The surface this binder covers on YdaF, a ribosomal N-acetyltransferase from Sphingobacterium, spans helices, strands and nearby loops, mixing aromatic and aliphatic side chains with charged ones.

Target sequence: MKRIIEIDQNLSLKAIVESDAIRMFNIINSQREYLGEWLPFVQFTNKVEDSKGFVEMAMLSRKLKKDYVYKICFDDRMIGLIGTKETDLLNKNTEIGYWLSQEFQNQGIMTRSVEALIQELFEELKLERIQICCAIGNEKSINIPKRLGFKLEGTKRNGEWMGNFQFRDLLVFSRLKSDKP

Starting minibinder, 69 residues: MKKVELSPQAKELIREVKFMLADNSGLSDQEILEALREMAERMGYDLDELLESDSEKPQEIVQLWRGGF

This is the structural model for those sequences.
């Protein structure tokens, strides 16, 4: 997988590196209510060391050619994350997860970022299937696969643990390599 | 000077990491262990000390790896 995916003049995806942990923590820590509404990891991100741990794991996962985490860069600033989860090269599938800083919403940034990543995943990893799972009610997240023509396959009941004995159902969206643009 | 032979605790950690991440790199066990040492050092830990102790610290390190987005 490419370490840099150029999307347009002001927007790129760059492999996350150890120096990104402080910026990532600062975004999460300043936007806990916004990000934490739908993202369970926010409650476990309480100090910069927690973000360093995530970044180190993402870097190791890339080195082992398992999963690929990118920072979303707008005007050379990290504004969010996008990456693969549980890539399976035997069965040729993966899942994409993502989040974006609140101030950069509603500009088509995430839609363009997801589109760019799925093209690279189909081309470079020879995948046959890509899925996006969204918590029911998370309309901002749900609208991304909808705009990109993903097929709604159903509901993964209690698909995500939210902490404190709380679980959420996930909508399962998919796109196949054989699907038409 | 450190011996080339891996301890049982190091081998077990490498197996857990390879399974959890479904390693596709073709790296040797020693190369993976060195990557884990570098990662632990950046986080403020001595991996060899952690593996030689009967502490729960290896479990805490694994929990950091399970963070997500």
């Amino acid at each position: 997988m490419k370490r840099i995916i150029e999307i347009d003049q002001n927007l790129s995806l760059k492999a996350i590196v150890e120096s990104d942990a402080i910026r990532m923590f600062n975004i999460i820590n300043s936007q806990r209510e916004y990000l934490g509404e739908w993202l369970p990891f926010v409650q476990f991100t309480n100090k910069v060391e927690d973000s360093k741990g995530f970044v180190e794991m993402a870097m190791l996962s890339r080195k082992l050619k398992k999963d690929y985490v990118y920072k979303i860069c707008f005007d050379d600033r990290m504004i969010g994350l996008i990456g693969t989860k549980e890539t399976d090269l035997l069965n040729k599938n993966t899942e994409i997860g993502y989040w974006l800083s609140q101030e950069f919403q509603n500009q088509g940034i995430m839609t363009r970022s997801v589109e760019a990543l799925i093209q690279e995943l189909f081309e470079e990893l020879k995948l046959e299937r890509i899925q996006i799972c969204c918590a029911i009610g998370n309309e901002k997240s749900i609208n991304i696969p909808k705009r990109l023509g993903f097929k709604l396959e159903g509901t993964k009941r209690n698909g995500e643990w939210m902490g404190n004995f709380q679980f959420r159902d996930l909508l399962v969206f998919s796109r196949l390599k054989s699907d038409k643009p | 000077m450190k011996k080339v032979e891996l301890s049982p605790q190091a081998k077990e950690l490498i197996r857990e990491v390879k399974f959890m991440l479904a390693d596709n790199s073709g790296l040797s066990d020693q190369e993976i262990l060195e990557a884990l040492r570098e990662m632990a050092e950046r986080m403020g830990y001595d991996l060899d000390e952690l593996l030689e102790s009967d502490s729960e610290k290896p479990q805490e390190i694994v929990q950091l790896w399970r963070g997500g987005f």

All structures and effects on binding here are computed rather than measured, reflecting how a model judges the interface. Mutations are always in the binder, and each variant is built on and compared with the baseline, the best design so far.

What does W65I, in helix 4, do to binding?

Prediction: It is predicted to weaken binding. Binder W65 rests against target M57, and with isoleucine the binder cannot be placed reliably. A small branched side chain probably cannot replace the broad indole ring. W65 stays.

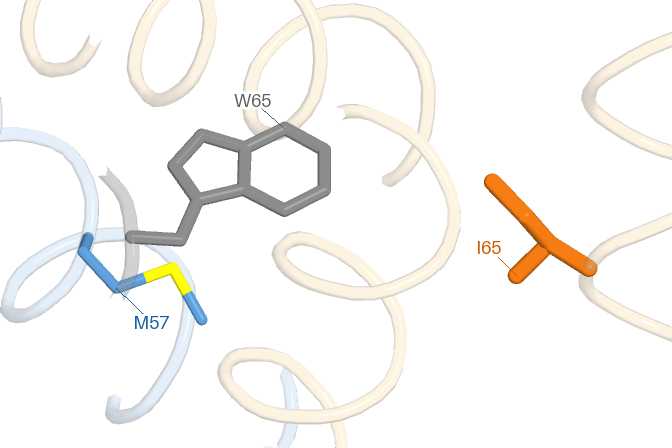
W65I on the earlier pose beside target M57, with the old side chain gray, the new one orange and target residues blue. Each close-up shows one of several predicted models, with close polar atoms joined by dashes; only those that persist from model to model count as bonds in the text.

How does E60I, also in helix 4, compare?

Prediction: It scores above the baseline and is carried forward. Binder E60 has no steady partner, whereas I60 meets target F44, plausibly a better match for that nonpolar ring. The pose shifts: binder M43 and Y45 gain hydrogen bonds to target K47, while binder N24 and S25 lose backbone bonds to target L64.

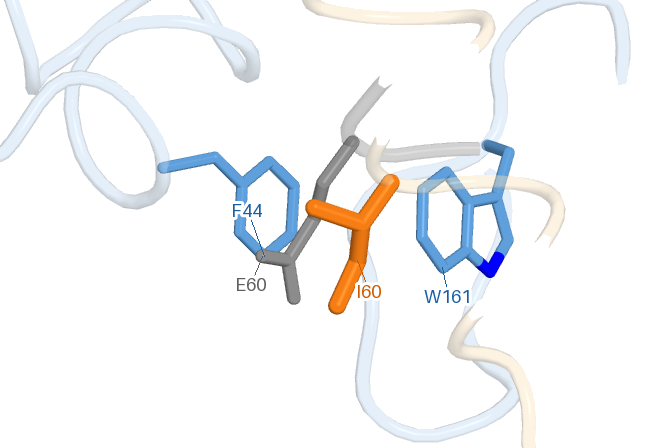
E60I near target F44 and W161, with the old binder laid onto the new pose.

What follows from M43N/E56D, in helices 2 and 4?

Prediction: Predicted binding is greatly reduced, and the baseline stands. Binder M43 touches target G53 and bonds through its backbone to target K47. Binder E56 hydrogen-bonds to target W161 and the backbone of N164 and F165. The variant has no dependable pose. Aspartate may be too short for that network, though either mutation could be responsible.

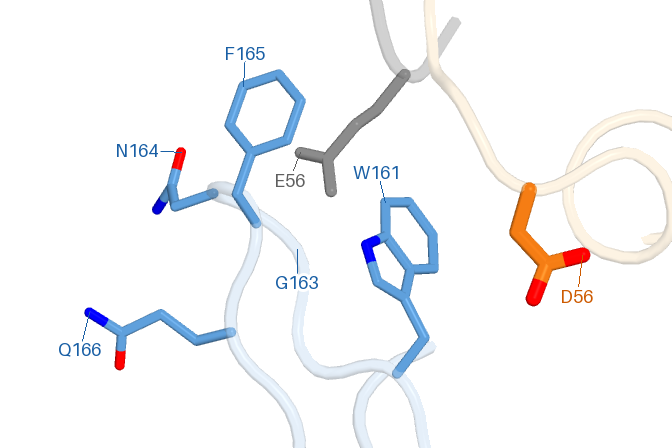
E56D on the earlier pose, near target W161, N164 and F165.

How does L21M/M43Y, in helices 1 and 2, fare?

Prediction: It scores far below the baseline and is dropped. Binder L21 nestles among target M57, L60, S61 and L64, and binder M43 lies against target G53. Flexible methionine may fill leucine's place less well, or tyrosine may crowd the target helix, but the modelled complex is too uncertain to tell.

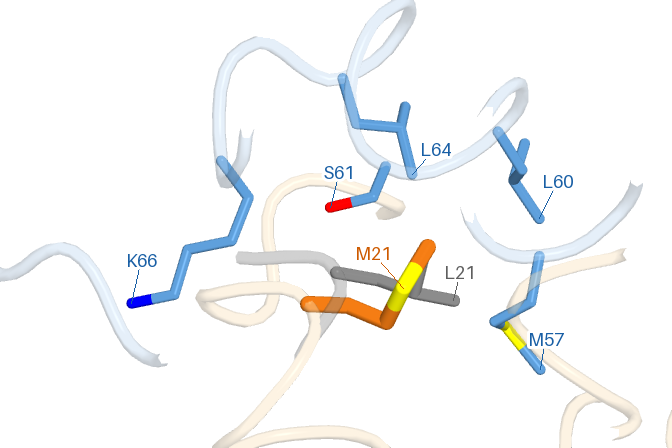
L21M on the earlier pose, among target M57, L60, S61 and L64.

What is the effect of I60E/G68F, in helix 4 and the tail?

Prediction: The pair is predicted to diminish binding sharply and is not kept. Binder I60 contacts target F44, and the backbone of binder G68 hydrogen-bonds to target W99. No clear placement emerges after the change. Restoring glutamate undoes an earlier gain, and phenylalanine may not fit where glycine approaches the target.

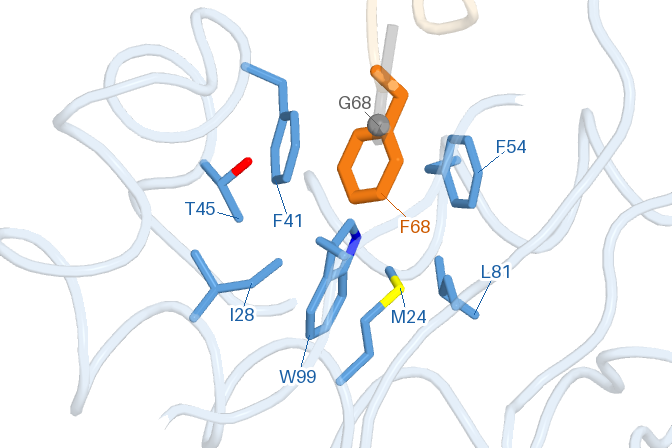
G68F with target F41, F54, L81 and W99.

Where does A22Q/F69N, a pair of loop mutations, rank?

Prediction: It is inferior by the score, so the baseline holds. Binder Q22 keeps alanine's contact with target K66 and adds a hydrogen bond. However, binder F69 sits among target F54, V69, L81, Y98 and neighboring strand residues, while N69 only grazes target G53 in a different pose. Losing that aromatic anchor is the likelier cause.

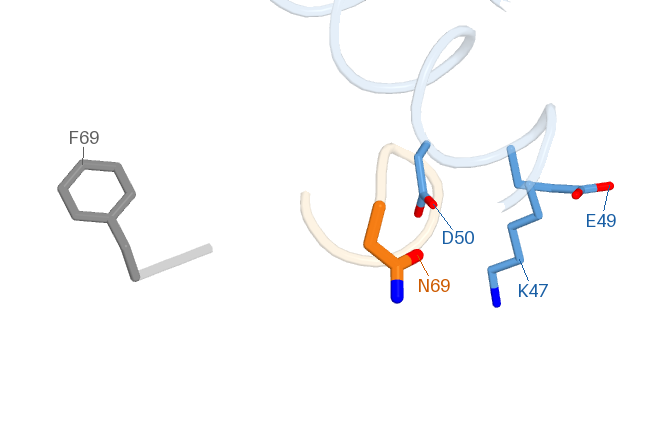
F69N near target K47, E49 and D50, with the old binder laid onto the new pose.

What about A22G alone, in the loop after helix 1?

Prediction: It is predicted to weaken binding greatly and is set aside. Binder A22 touches target K66, and the glycine variant finds no convincing pose. Removing the methyl group may cost that contact and loosen the loop in this baseline.

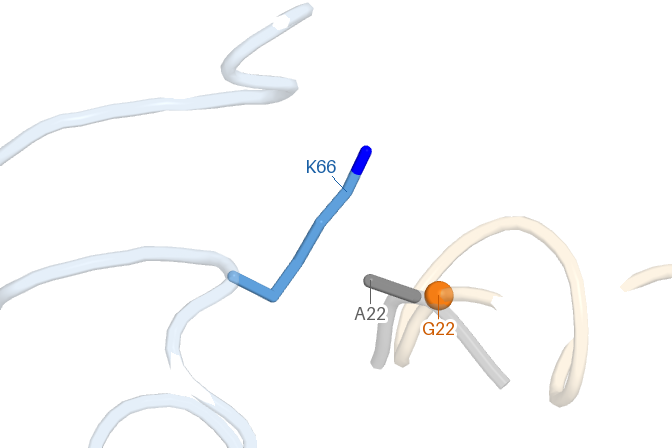
A22G beside target K66.

How does F19K/R66K, in helices 1 and 4, affect binding?

Prediction: It is predicted to boost binding greatly and becomes the baseline. Binder K19 keeps the contact F19 makes with target E86 but loses a backbone hydrogen bond to target K66. Binder R66 forms a salt bridge with target E86, whereas its replacement merely brushes target F54. K19 may suit the acidic E86 better than phenylalanine does, but the contacts do not readily explain so large a gain.

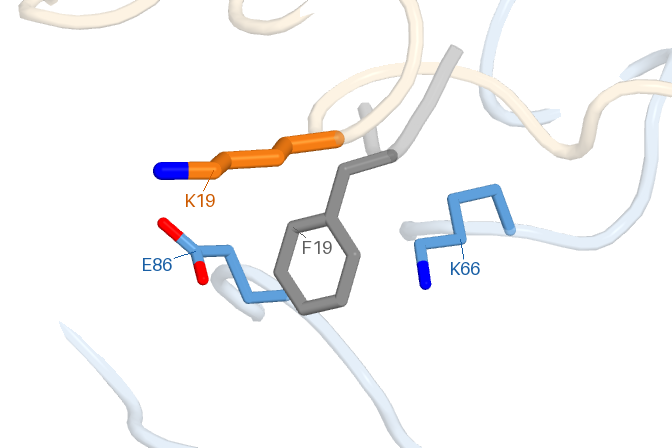
F19K with target K66 and E86.

What does A22G/V62L, in the loop and helix 4, bring?

Prediction: Predicted binding is improved, and both mutations are carried forward. Binder A22 now only skims target L64 and K66, and G22 skims just the latter. Neither valine nor leucine at binder position 62 has a steady target contact, so the contacts leave the gain unexplained. Glycine may be tolerated now because alanine contributes less, or because L62 compensates within the binder.

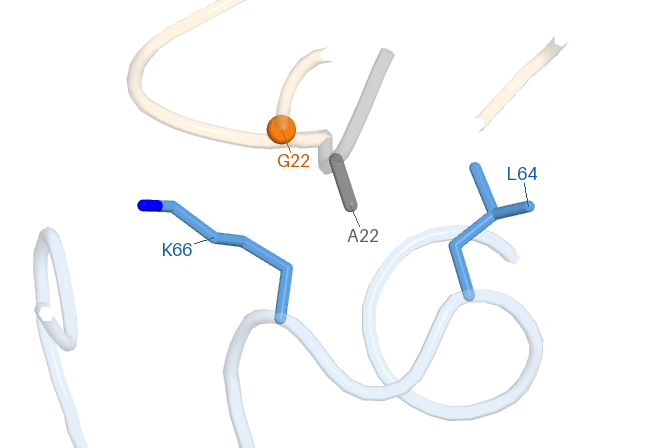
A22G near target L64 and K66.

What happens with K66R, which returns arginine to helix 4?

Prediction: It scores far below the baseline, so lysine stays. Either side chain makes only glancing contact with target F54, and the earlier salt bridge does not return. Elsewhere, binder Y45 loses hydrogen bonds to target K47 and D50, and binder E56 loses one to target W161. The preference for lysine therefore seems indirect.

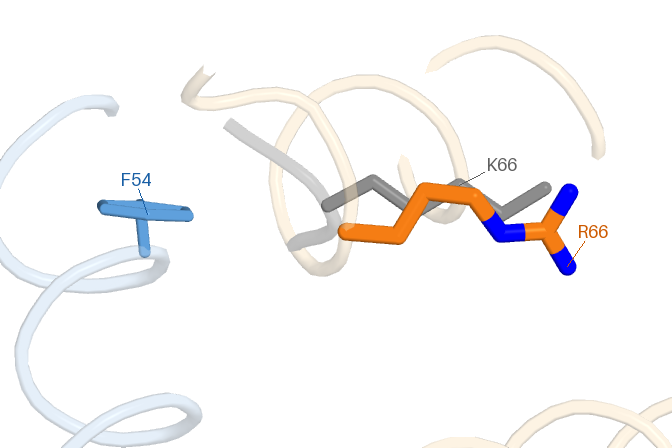
K66R beside target F54.

How does M39F/Q59E, in helices 2 and 4, perform?

Prediction: Predicted binding is much reduced, and neither mutation is kept. Binder M39 lies across target E56 and M57, and binder Q59 leans on target W161. The variant's placement is unresolved. A rigid ring may fit poorly where methionine can bend, or a new negative charge near binder E56 may be unfavorable.

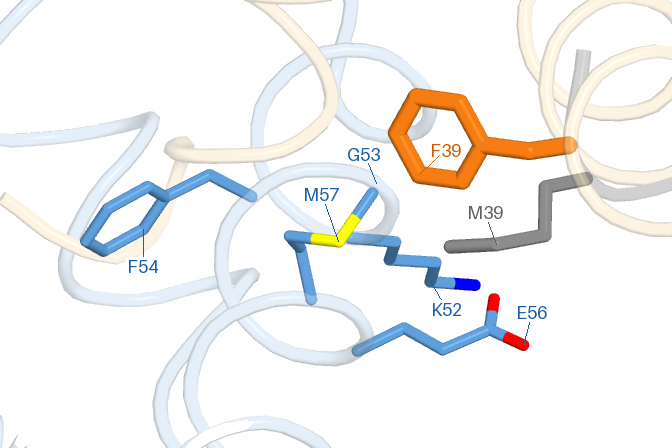
M39F on the earlier pose, near target G53, E56 and M57.

What comes of M43R/W65I, in the same two helices?

Prediction: It is far inferior by the score and is discarded. Binder M43 and W65 both cover target G53, with W65 also reaching target M57, and the variant yields no trustworthy pose. W65I is unfavorable alone in the starting design, and a charged arginine on this close-fitting patch may add to the cost.

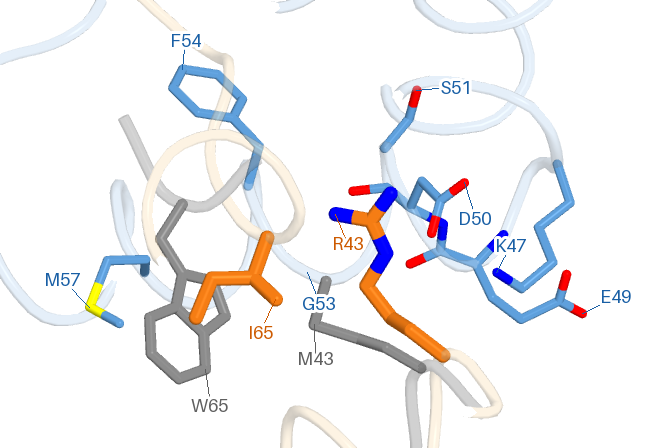
M43R/W65I on the earlier pose, near target K47, D50, G53 and M57.

How does K19E/L21F, within helix 1, compare?

Prediction: It is predicted to diminish binding substantially, leaving the baseline in place. Binder E19 loses lysine's contact with target E86, as like charges might. Binder F21 keeps leucine's partners and adds target K66, but the pose shifts. Despite new contacts elsewhere, hydrogen bonds to target S61 and K47 disappear. Either mutation could drive the loss.

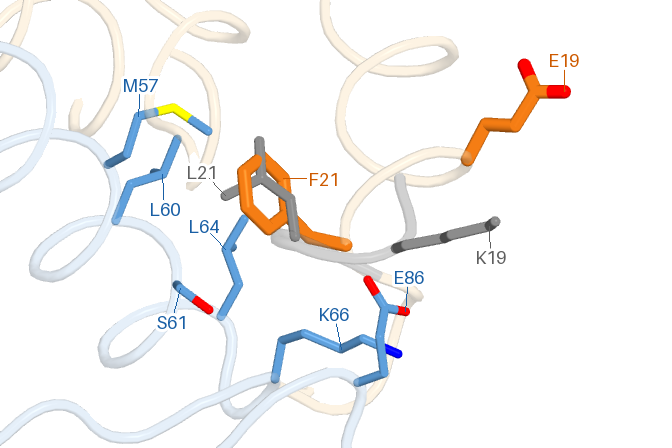
K19E/L21F with target M57, L60, S61, L64, K66 and E86.

What does L64Y do in helix 4?

Prediction: It scores far below the baseline, and leucine is retained. Binder L64 fits against target F44, T45 and D50, while the tyrosine variant cannot be positioned with confidence. The longer, rigid side chain is probably too large for this space.

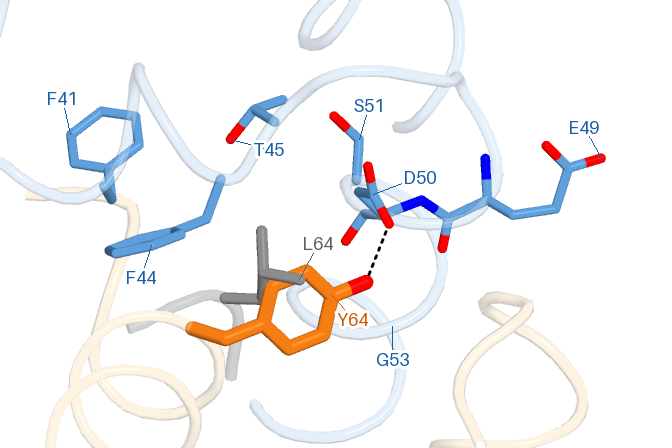
L64Y among target F41, F44, T45 and D50.

How does M20E/Q63R, in helices 1 and 4, fare?

Prediction: It is predicted to weaken binding severely and is not adopted. Binder M20 makes a backbone hydrogen bond to target S61, and binder Q63 tucks among target P40, F41, F44 and W161. The variant has no settled pose. Arginine may overfill that aromatic niche, although the new charge at position 20 could also matter.

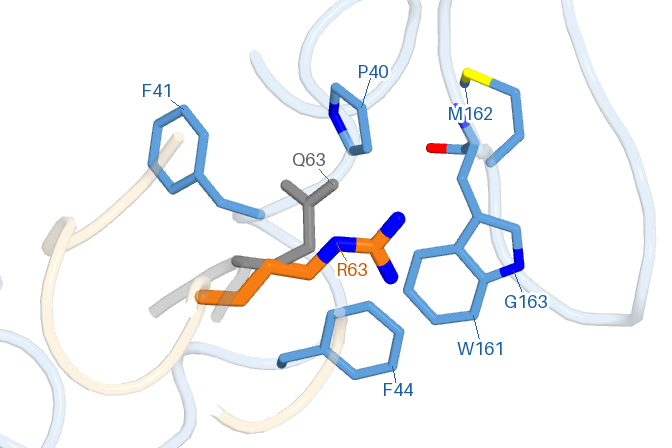
Q63R on the earlier pose, among target P40, F41, F44 and W161.

The best design overall carries F19K/A22G/E60I/V62L/R66K. It scores far above the start, and its interface is predicted with confidence.

Final sequence: MKKVELSPQAKELIREVKKMLGDNSGLSDQEILEALREMAERMGYDLDELLESDSEKPQIILQLWKGGF

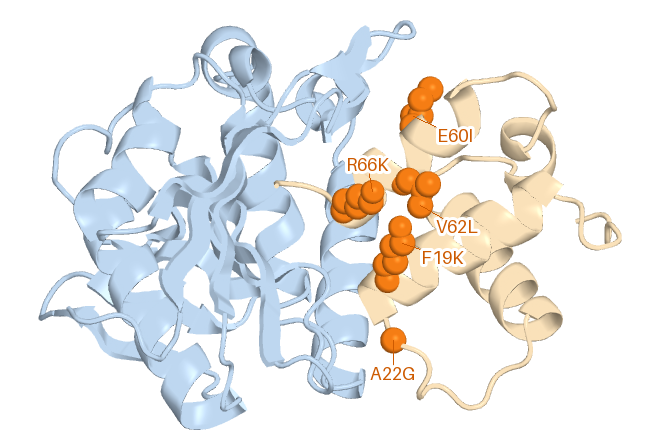
The final complex, with the target pale blue, the binder pale orange and side chains that differ from the start as orange spheres.

The predictions favor a binder with well-fitted nonpolar side chains on three parts of this target. Binder L21, M39, M43 and W65 cover the target helix from G53 to L64. Aliphatic binder I60 and L64 meet target F44, and aromatic binder F69 reaches the strands around target L81. Single mutations support isoleucine at 60, leucine at 64 and tryptophan at 65, while the other preferences rest on paired changes.

Polar contacts complete the modelled interface: binder E56 with the target's W161 to F165 segment, neutral Q59 and Q63 against target W161, Y45 with target K47 and D50, and R42 with target E56. Lysine is favored over arginine at binder position 66 and, less certainly, suits position 19 near target E86. Glycine at binder position 22 depends on its context.

The predictions argue against shrinking the aromatic anchors, adding bulk at snug positions such as binder 64 and perhaps 68, and, more tentatively, charging the interface glutamines or placing an acid opposite target E86.